Student: How can a helix grip a site where greasy and aromatic strand residues lie beside loops rich in acidic side chains? That is the problem a DUF5072 domain-containing protein poses for a 70-residue minibinder.

The target is: MYKQLGLVDLISAIQKKVQDNTGAKCYDSVPDNAPSPFYFAEVIGKRPAHSKTMWRDIFTVWIHAIAEPGGSSVQIYELIQNLEEALSEDIELPEGFDLIMQTNNGVQTIKTDETNEKHAVLAYEFMICYGFKCKI

The starting binder is: SEAEEIREIARFIEEAAEEAFRLQMKNVEKVRRQFGPIVGSVLEGSISLRKRSFKKRLRREVDELLRRVQ

A model of the two together, with the target as the first chain:
């Protein structure tokens, strides 16, 4: 029997890294009254990526950046840059899980929401090994 | 007063919207059970962002109306 990484553990690791390195709040569930700017992280996919020697999954995560209301794009570009810099450092996983690859798949969209807040979505992939295939 | 009427209408609209979003959130749990936790979380995130956007926009519209009558 082997343990796979729980989605809560993954999201918590992402939240911690983003908050520590940007100083901005990163939610896993956005409160009704959340003041912009903020980040919001969600897992949007999980697929097996096992090798001959390793049990591995790839998790796809979207991280939203929401800027304050205004006419300038400066803040949303700064939020994007700060997020990419924060995640240039690997997330820290619980013991028993090894991060094999953390990939920035880039900005997927930038738009202005109904609240006049700029909203960017960035996609990241995390390949996580949770055990070695062993013949004993 | 006209301002009080505007505030009362705004409270009514907000309460009706809150009920509508609550029903959507109940559907998230059904989706989570049928399609798994990832699909459920994506739906929940979408609903949460839309609810926040609605409430901020309603407040802005109400404040503008109040400014005109006060």
């Amino acid at each position: 029997m082997y343990k796979q990484l729980g989605l809560v553990d993954l999201i918590s690791a992402i939240q911690k890294k983003v908050q520590d390195n940007t100083g901005a709040k990163c939610y896993d569930s956005v409160p009704d009254n959340a003041p912009s700017p903020f980040y919001f992280a969600e897992v949007i996919g999980k697929r097996p990526a096992h090798s001959k020697t390793m049990w591995r999954d790839i998790f796809t995560v979207w991280i939203h950046a929401i800027a304050e209301p205004g006419g300038s794009s400066v803040q949303i570009y700064e939020l994007i840059q700060n997020l990419e810099e924060a995640l240039s450092e690997d997330i820290e996983l619980p013991e028993g899980f090894d991060l094999i690859m953390q990939t920035n798949n880039g900005v997927q969209t930038i738009k202005t929401d109904e609240t006049n807040e700029k909203h960017a979505v960035l996609a990241y992939e995390f390949m996580i090994c949770y055990g070695f295939k062993c013949k004993i | 007063s006209e301002a009080e009427e505007i505030r009362e209408i705004a409270r009514f609209i907000e309460e009706a919207a809150e009920e509508a979003f609550r029903l959507q959130m109940k559907n998230v749990e059904k989706v989570r059970r049928q399609f798994g936790p990832i699909v459920g979380s994506v739906l929940e995130g979408s609903i949460s962002l839309r609810k926040r956007s609605f409430k901020k926009r309603l407040r802005r519209e109400v404040d503008e109306l109040l400014r005109r009558v006060q």

Tutor: The binder has to cover nonpolar surface while leaving charged groups with water or a partner, and it meets the site with its second helix. Every structure and effect here comes from a computed prediction, not a measurement. Each variant is compared with the baseline, the best design so far.

Student: Take V42I+R52K. Binder V42 rests on target I44, while R52 lies against target D32 and F38, hydrogen-bonds to the A34 backbone and forms a salt bridge with E117. Does predicted binding go down?

Tutor: Yes, sharply, so the starting design stays. The variant has no reliable placement. Lysine may not reproduce arginine's spread of hydrogen bonds, or isoleucine may crowd its spot.

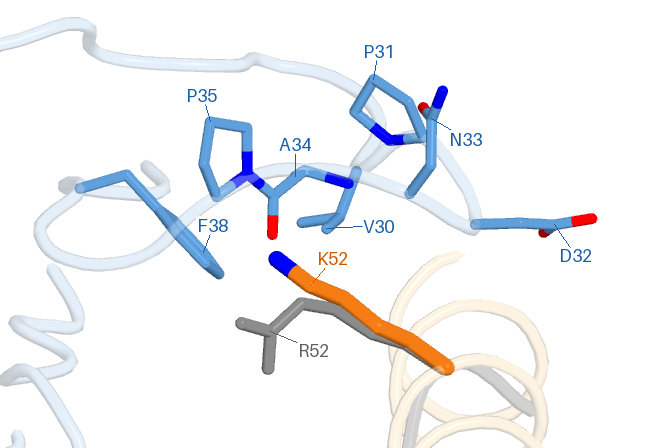
R52K overlaid on the earlier pose near target D32, A34 and F38, with the old side chain gray, the new one orange and target residues blue. These views use one predicted model apiece and draw its polar contacts as dashes; the text follows the consensus of the predictions, so the two can differ.

Student: Binder I38 nestles against target L7 and the stretch from V43 to K46, while S53 grazes target T115. How does I38A+S53D rank against the baseline?

Tutor: The baseline is predicted to bind far more strongly, and the variant's pose is uncertain. Alanine probably leaves a nonpolar patch uncovered, and aspartate brings negative charge toward an acidic loop. Either could be responsible.

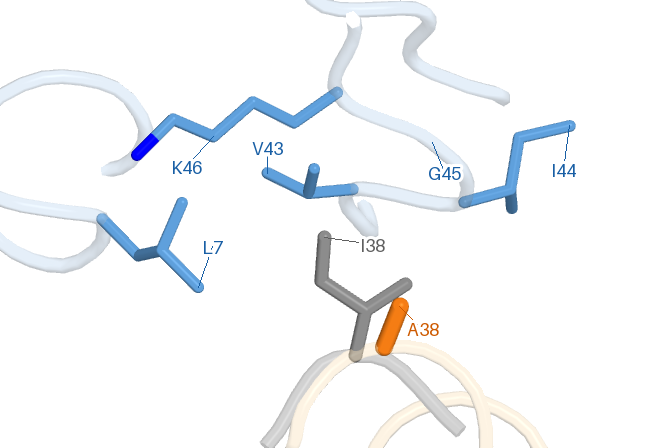
I38A overlaid on the earlier pose, with target L7 and V43 to K46.

Student: Binder G45 sits just within reach of target F40 and E42, and K51 forms a salt bridge with target D32. Is G45A+K51F likely to make the binder stickier?

Tutor: No, it is predicted to be less sticky, with no dependable pose. Phenylalanine cannot keep the charge pair, and even an added methyl might be awkward where glycine faces the strand.

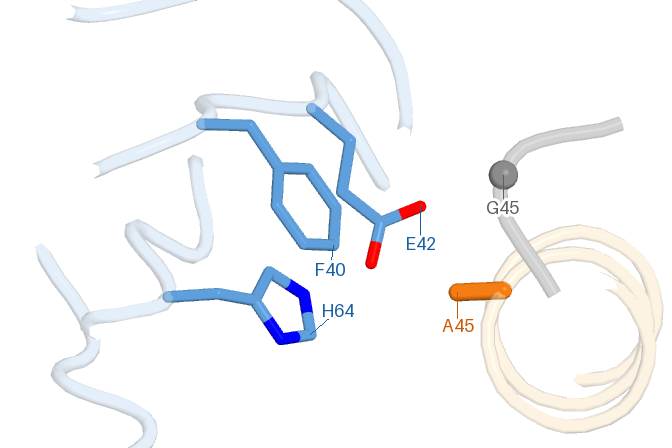
G45A beside target F40, E42 and H64.

Student: Would L49T+K51R be expected to mature affinity? Binder L49 covers target V30 and F40, and K51 pairs with target D32.

Tutor: No, predicted affinity erodes badly, and the new contacts can't be trusted. Arginine keeps the charge, so I suspect threonine, which is smaller, more polar and less suited to a helix than leucine. The pair doesn't isolate it, though.

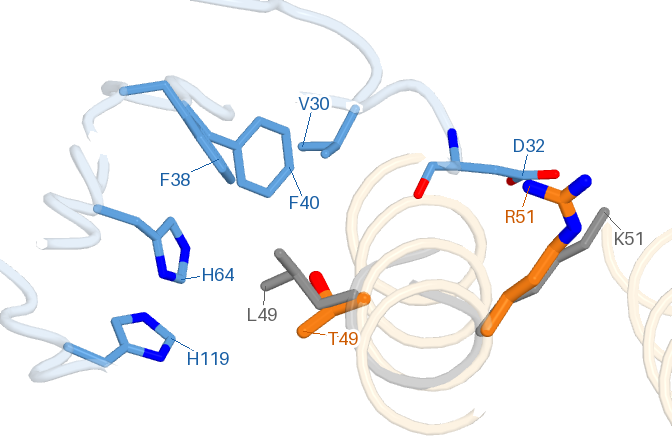
L49T+K51R overlaid on the earlier pose near target V30, D32 and F40.

Student: Binder S53 only brushes target T115. Does S53L alone compromise modelled binding?

Tutor: No, it's a predicted improvement and becomes the baseline. L53 packs against target D113 and T115. Even polar residues offer carbon surface, and leucine probably reaches what serine is too short to cover, while also favoring a helix.

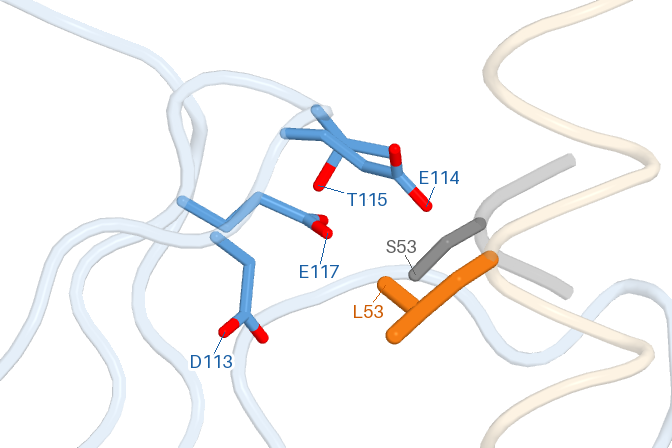
S53L beside target D113, E114, T115 and E117.

Student: Binder L53 now lies on target D113 and T115, and K56 on target T115 and E117. After L53F+K56I, does computed binding fall?

Tutor: Yes, it falls steeply in the prediction, leaving no clear pose. The ring may be too bulky for this loop, and isoleucine removes a positive charge beside target E117.

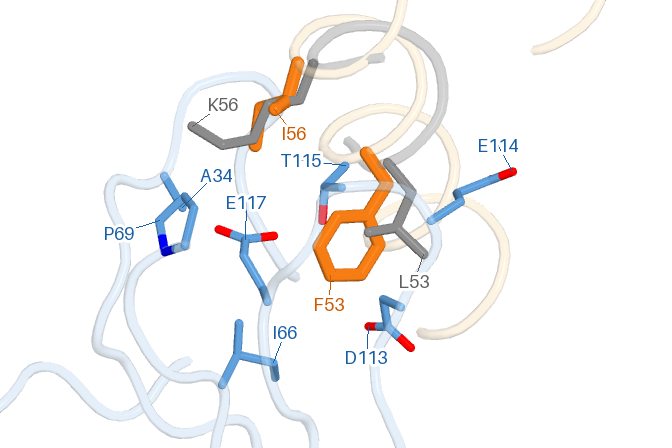
L53F+K56I overlaid on the earlier pose near target D113, T115 and E117.

Student: Rank L53S+K55R against the baseline, where L53 touches that same loop and binder K55 makes a salt bridge with target D32.

Tutor: The baseline has the stronger predicted binding. S53 only skims target E114 and T115, and R55 touches target D32 without the salt bridge. Binder R60 also loses its hydrogen bond to the target's E114 backbone. Undoing the helpful leucine plausibly explains the drop, so arginine's own effect is unclear.

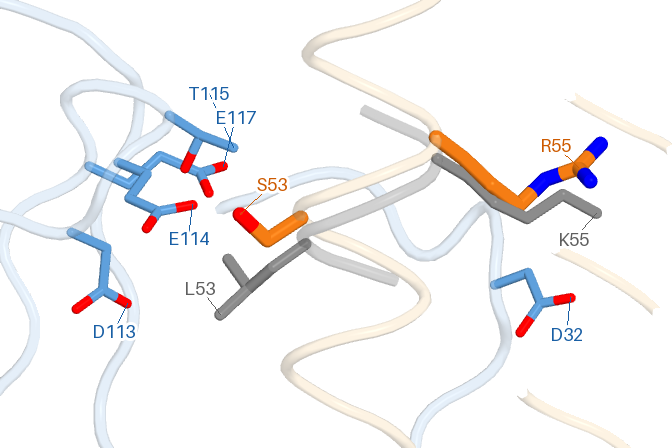
L53S+K55R with target D32, D113, E114 and T115.

Student: Binder V42 contacts target I44, and R57 pairs with target E114. Should we expect V42Y+R57Y to be stickier?

Tutor: No, it is computed to be much less sticky and finds no convincing placement. Tyrosine may be too large for valine's space against the strand, and replacing R57 gives up a charge pair as well.

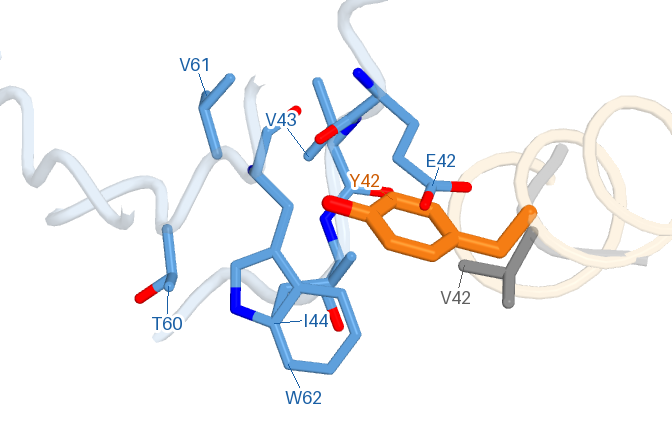
V42Y overlaid on the earlier pose near target E42, I44 and W62.

Student: Would V42A+R52Y count as affinity-maturing in the model? Binder V42 sits on target I44, and R52 meets target V30, D32, F38, the A34 backbone and E117.

Tutor: No, predicted affinity stays about flat, so the baseline holds. A42 scarcely reaches target E42 and V43. Y52 lies against target V30, A34, F38 and E117, hydrogen-bonding to the last. Binder S48 gains contact with target S29, while R57 loses its salt bridge to target E114. Gains and losses may cancel, or both changes may be nearly neutral.

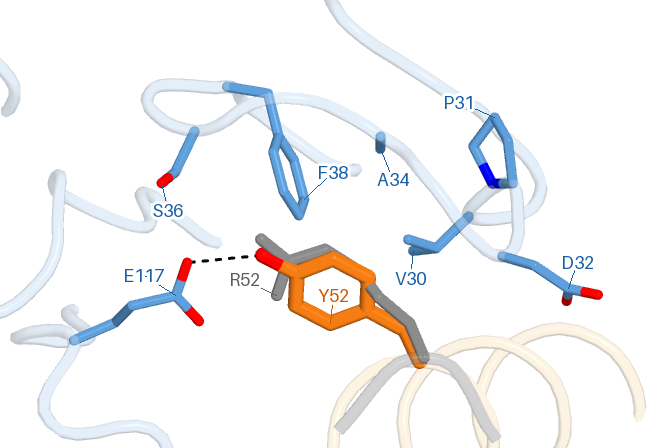
R52Y among target V30, A34, F38 and E117.

Student: Binder I38 covers the patch around target L7 and I44, while S48 touches target V30 and hydrogen-bonds to its backbone. Does I38E+S48R compromise predicted binding?

Tutor: Yes, severely, and no trustworthy pose emerges. Burying glutamate on a nonpolar patch is probably costly, and arginine may not fit where serine does. Both variants that replace I38 fare badly, though each carries another change.

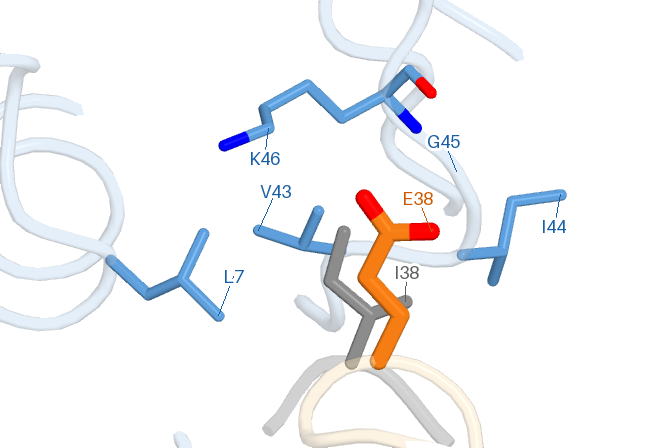
I38E overlaid on the earlier pose, with target L7 and V43 to K46.

Student: With binder V42 on target I44, and G45 just touching target F40 and E42, does V42A+G45N lower modelled binding?

Tutor: Yes, the predicted loss is large, and the pose is unresolved. V42A is tolerated alongside R52Y, so suspicion falls on asparagine. Together with the G45A variant, this suggests the helix has little room for a side chain there.

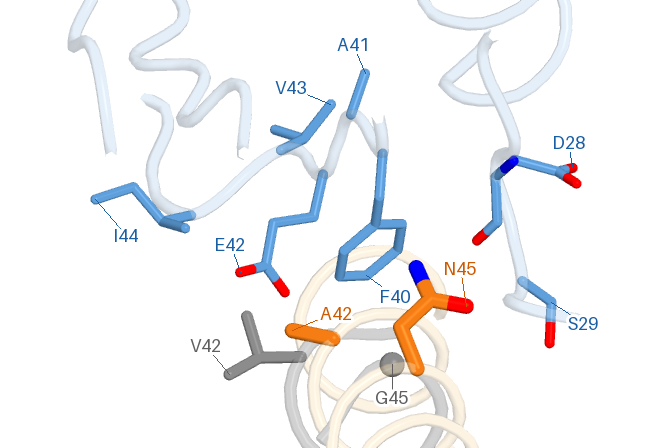
V42A+G45N overlaid on the earlier pose near target F40, E42 and I44.

Student: In this baseline, binder L49 only grazes target V30, H64 and H119, and R52 still spans target V30, D32, A34, F38 and E117. Which ranks higher, L49F+R52Y or the baseline?

Tutor: The variant appears stronger in the prediction and becomes the baseline. F49 settles against target V30, F40, I66 and H119, and Y52 repeats its earlier packing and its hydrogen bond to target E117. Binder S48 and K56 gain hydrogen bonds to target S29 and S36 respectively, and L53 reaches target E114, although R57 loses its salt bridge there.

Since R52Y brings no net gain with V42A, the phenylalanine plausibly helps by filling space that leucine leaves open. The two rings may also work together.

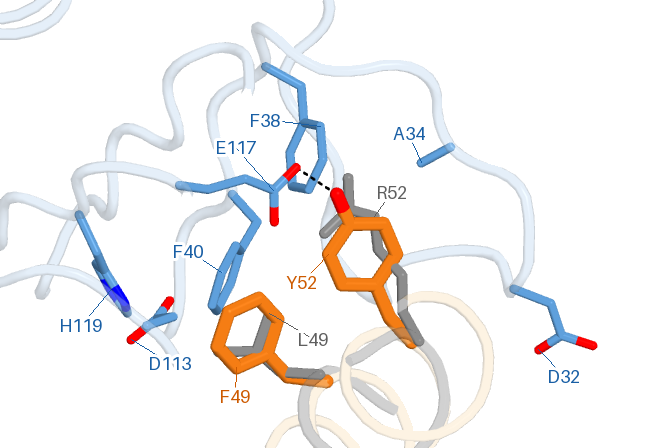
L49F+R52Y among target A34, F38, F40, E117 and H119.

Student: Binder P37 leans on target L7, and S48 has that hydrogen bond to target S29. Is P37F+S48D predicted to be stickier?

Tutor: No, it is expected to be far less sticky, with no reliable contacts to inspect. Aspartate could be repelled by the acidic surroundings, or phenylalanine could disturb the fit beside target L7.

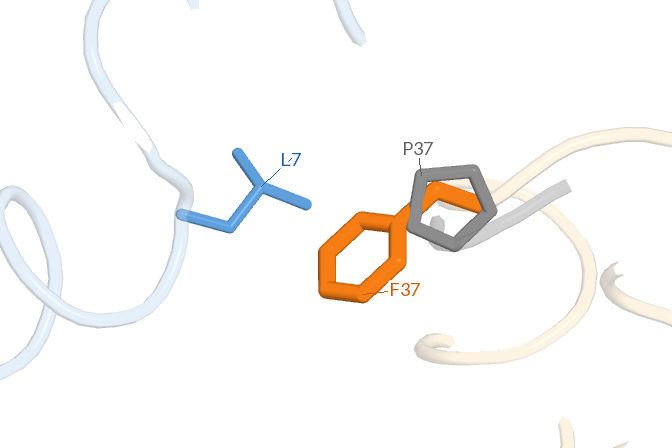
P37F beside target L7.

Student: Would Y52F+L53H mature computed affinity? Binder Y52 packs around target F38 and hydrogen-bonds to E117, while L53 lines target D113, E114 and T115.

Tutor: No, computed affinity erodes greatly, and the placement becomes uncertain. Phenylalanine lacks the hydroxyl that bonds to target E117, and histidine puts a polar ring in leucine's place. We can't separate those possible costs.

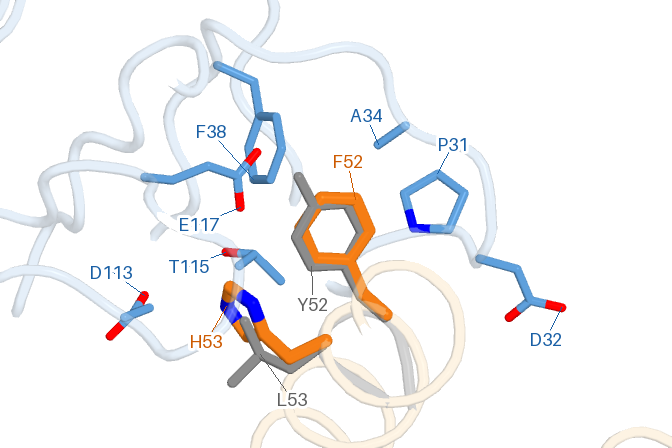
Y52F+L53H overlaid on the earlier pose near target F38, D113, T115 and E117.

Student: Binder P37 still rests on target L7, and R57 now hardly reaches target E114 and T115. Does P37E+R57K compromise expected binding?

Tutor: No, predicted binding improves, and both changes enter the baseline. E37 keeps the contact with target L7, and K57 packs against target E114. Lysine may sit better along that loop, but so small a contact difference doesn't fully explain the gain.

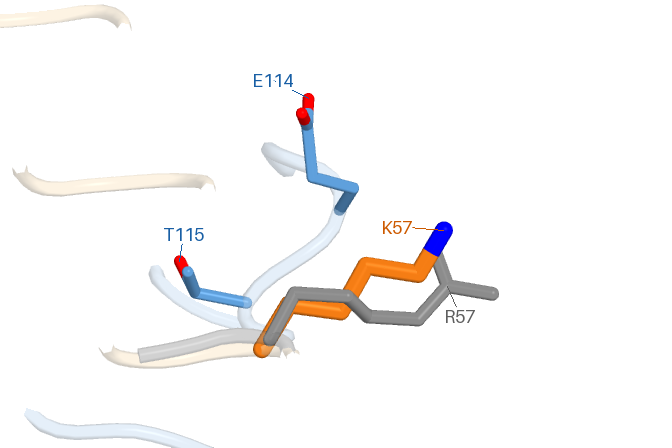
R57K beside target E114 and T115.

Student: Binder R22, on the first helix, has no steady target contact, and R60 hydrogen-bonds to the target's T115 backbone. After R22D+R60Q, does predicted binding go down?

Tutor: No, it goes up in the model, making this the baseline. Q60 keeps the hydrogen bond and also packs against target T115, while K57 loses its contact with target E114. D22 has no steady contact either. Glutamine may fit more snugly, or D22 may act indirectly through the binder's fold.

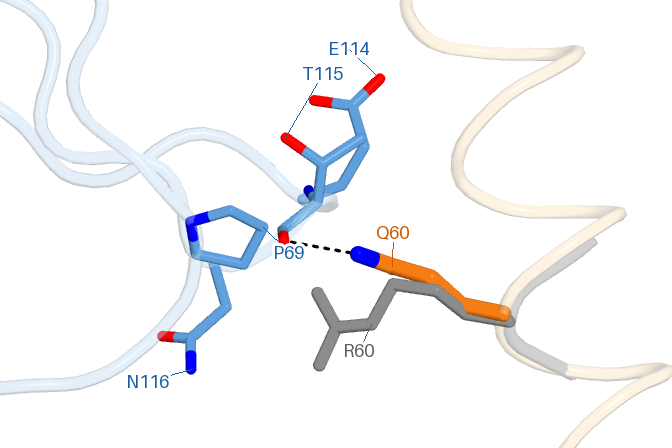
R60Q near target P69, E114, T115 and N116.

Student: Which design is best overall?

Tutor: That latest baseline, carrying R22D+P37E+L49F+R52Y+S53L+R57K+R60Q. It ranks far above the start, and its interface is confidently predicted.

Its sequence is: SEAEEIREIARFIEEAAEEAFDLQMKNVEKVRRQFGEIVGSVLEGSISFRKYLFKKKLRQEVDELLRRVQ

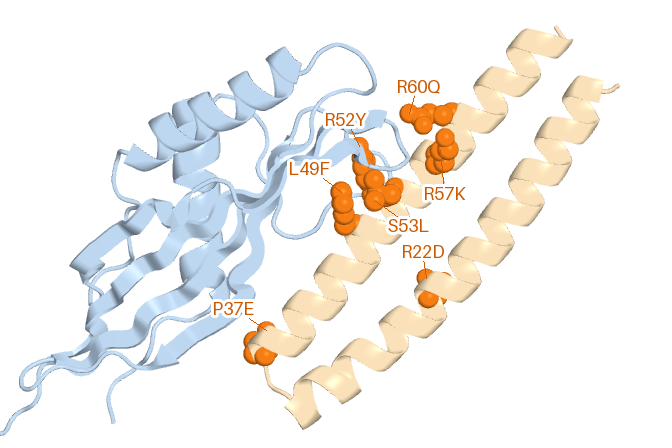
The whole final complex, with the target pale blue, the binder pale orange and side chains that differ from the start as orange spheres.

Student: So what does this target want from a binder?

Tutor: The predictions favor a helix with closely fitted nonpolar side chains: I38 on the patch around target L7 and I44, a modest residue such as V42 nearby, G45 facing the strand, and F49 over target V30 and F40. At the loops, they favor Y52, which combines packing with a hydrogen bond to target E117, and L53 against target D113 to T115. That leucine is the only gain shown by a lone change.

Around this core, they favor polar partners: binder S48 for target S29, K51 and K55 for target D32, K56 for target S36 and E117, and Q60 for target T115. Placement seems to matter more than total positive charge, since the design improves while becoming more negative.

The warnings come from paired changes, so they are less certain. On the binder, the predictions argue against shrinking or charging I38, enlarging V42 or G45, charging S48, putting a small polar residue at 49, removing the hydroxyl of Y52, placing a ring or an acid at 53, and trading K51 or K56 for a greasy side chain.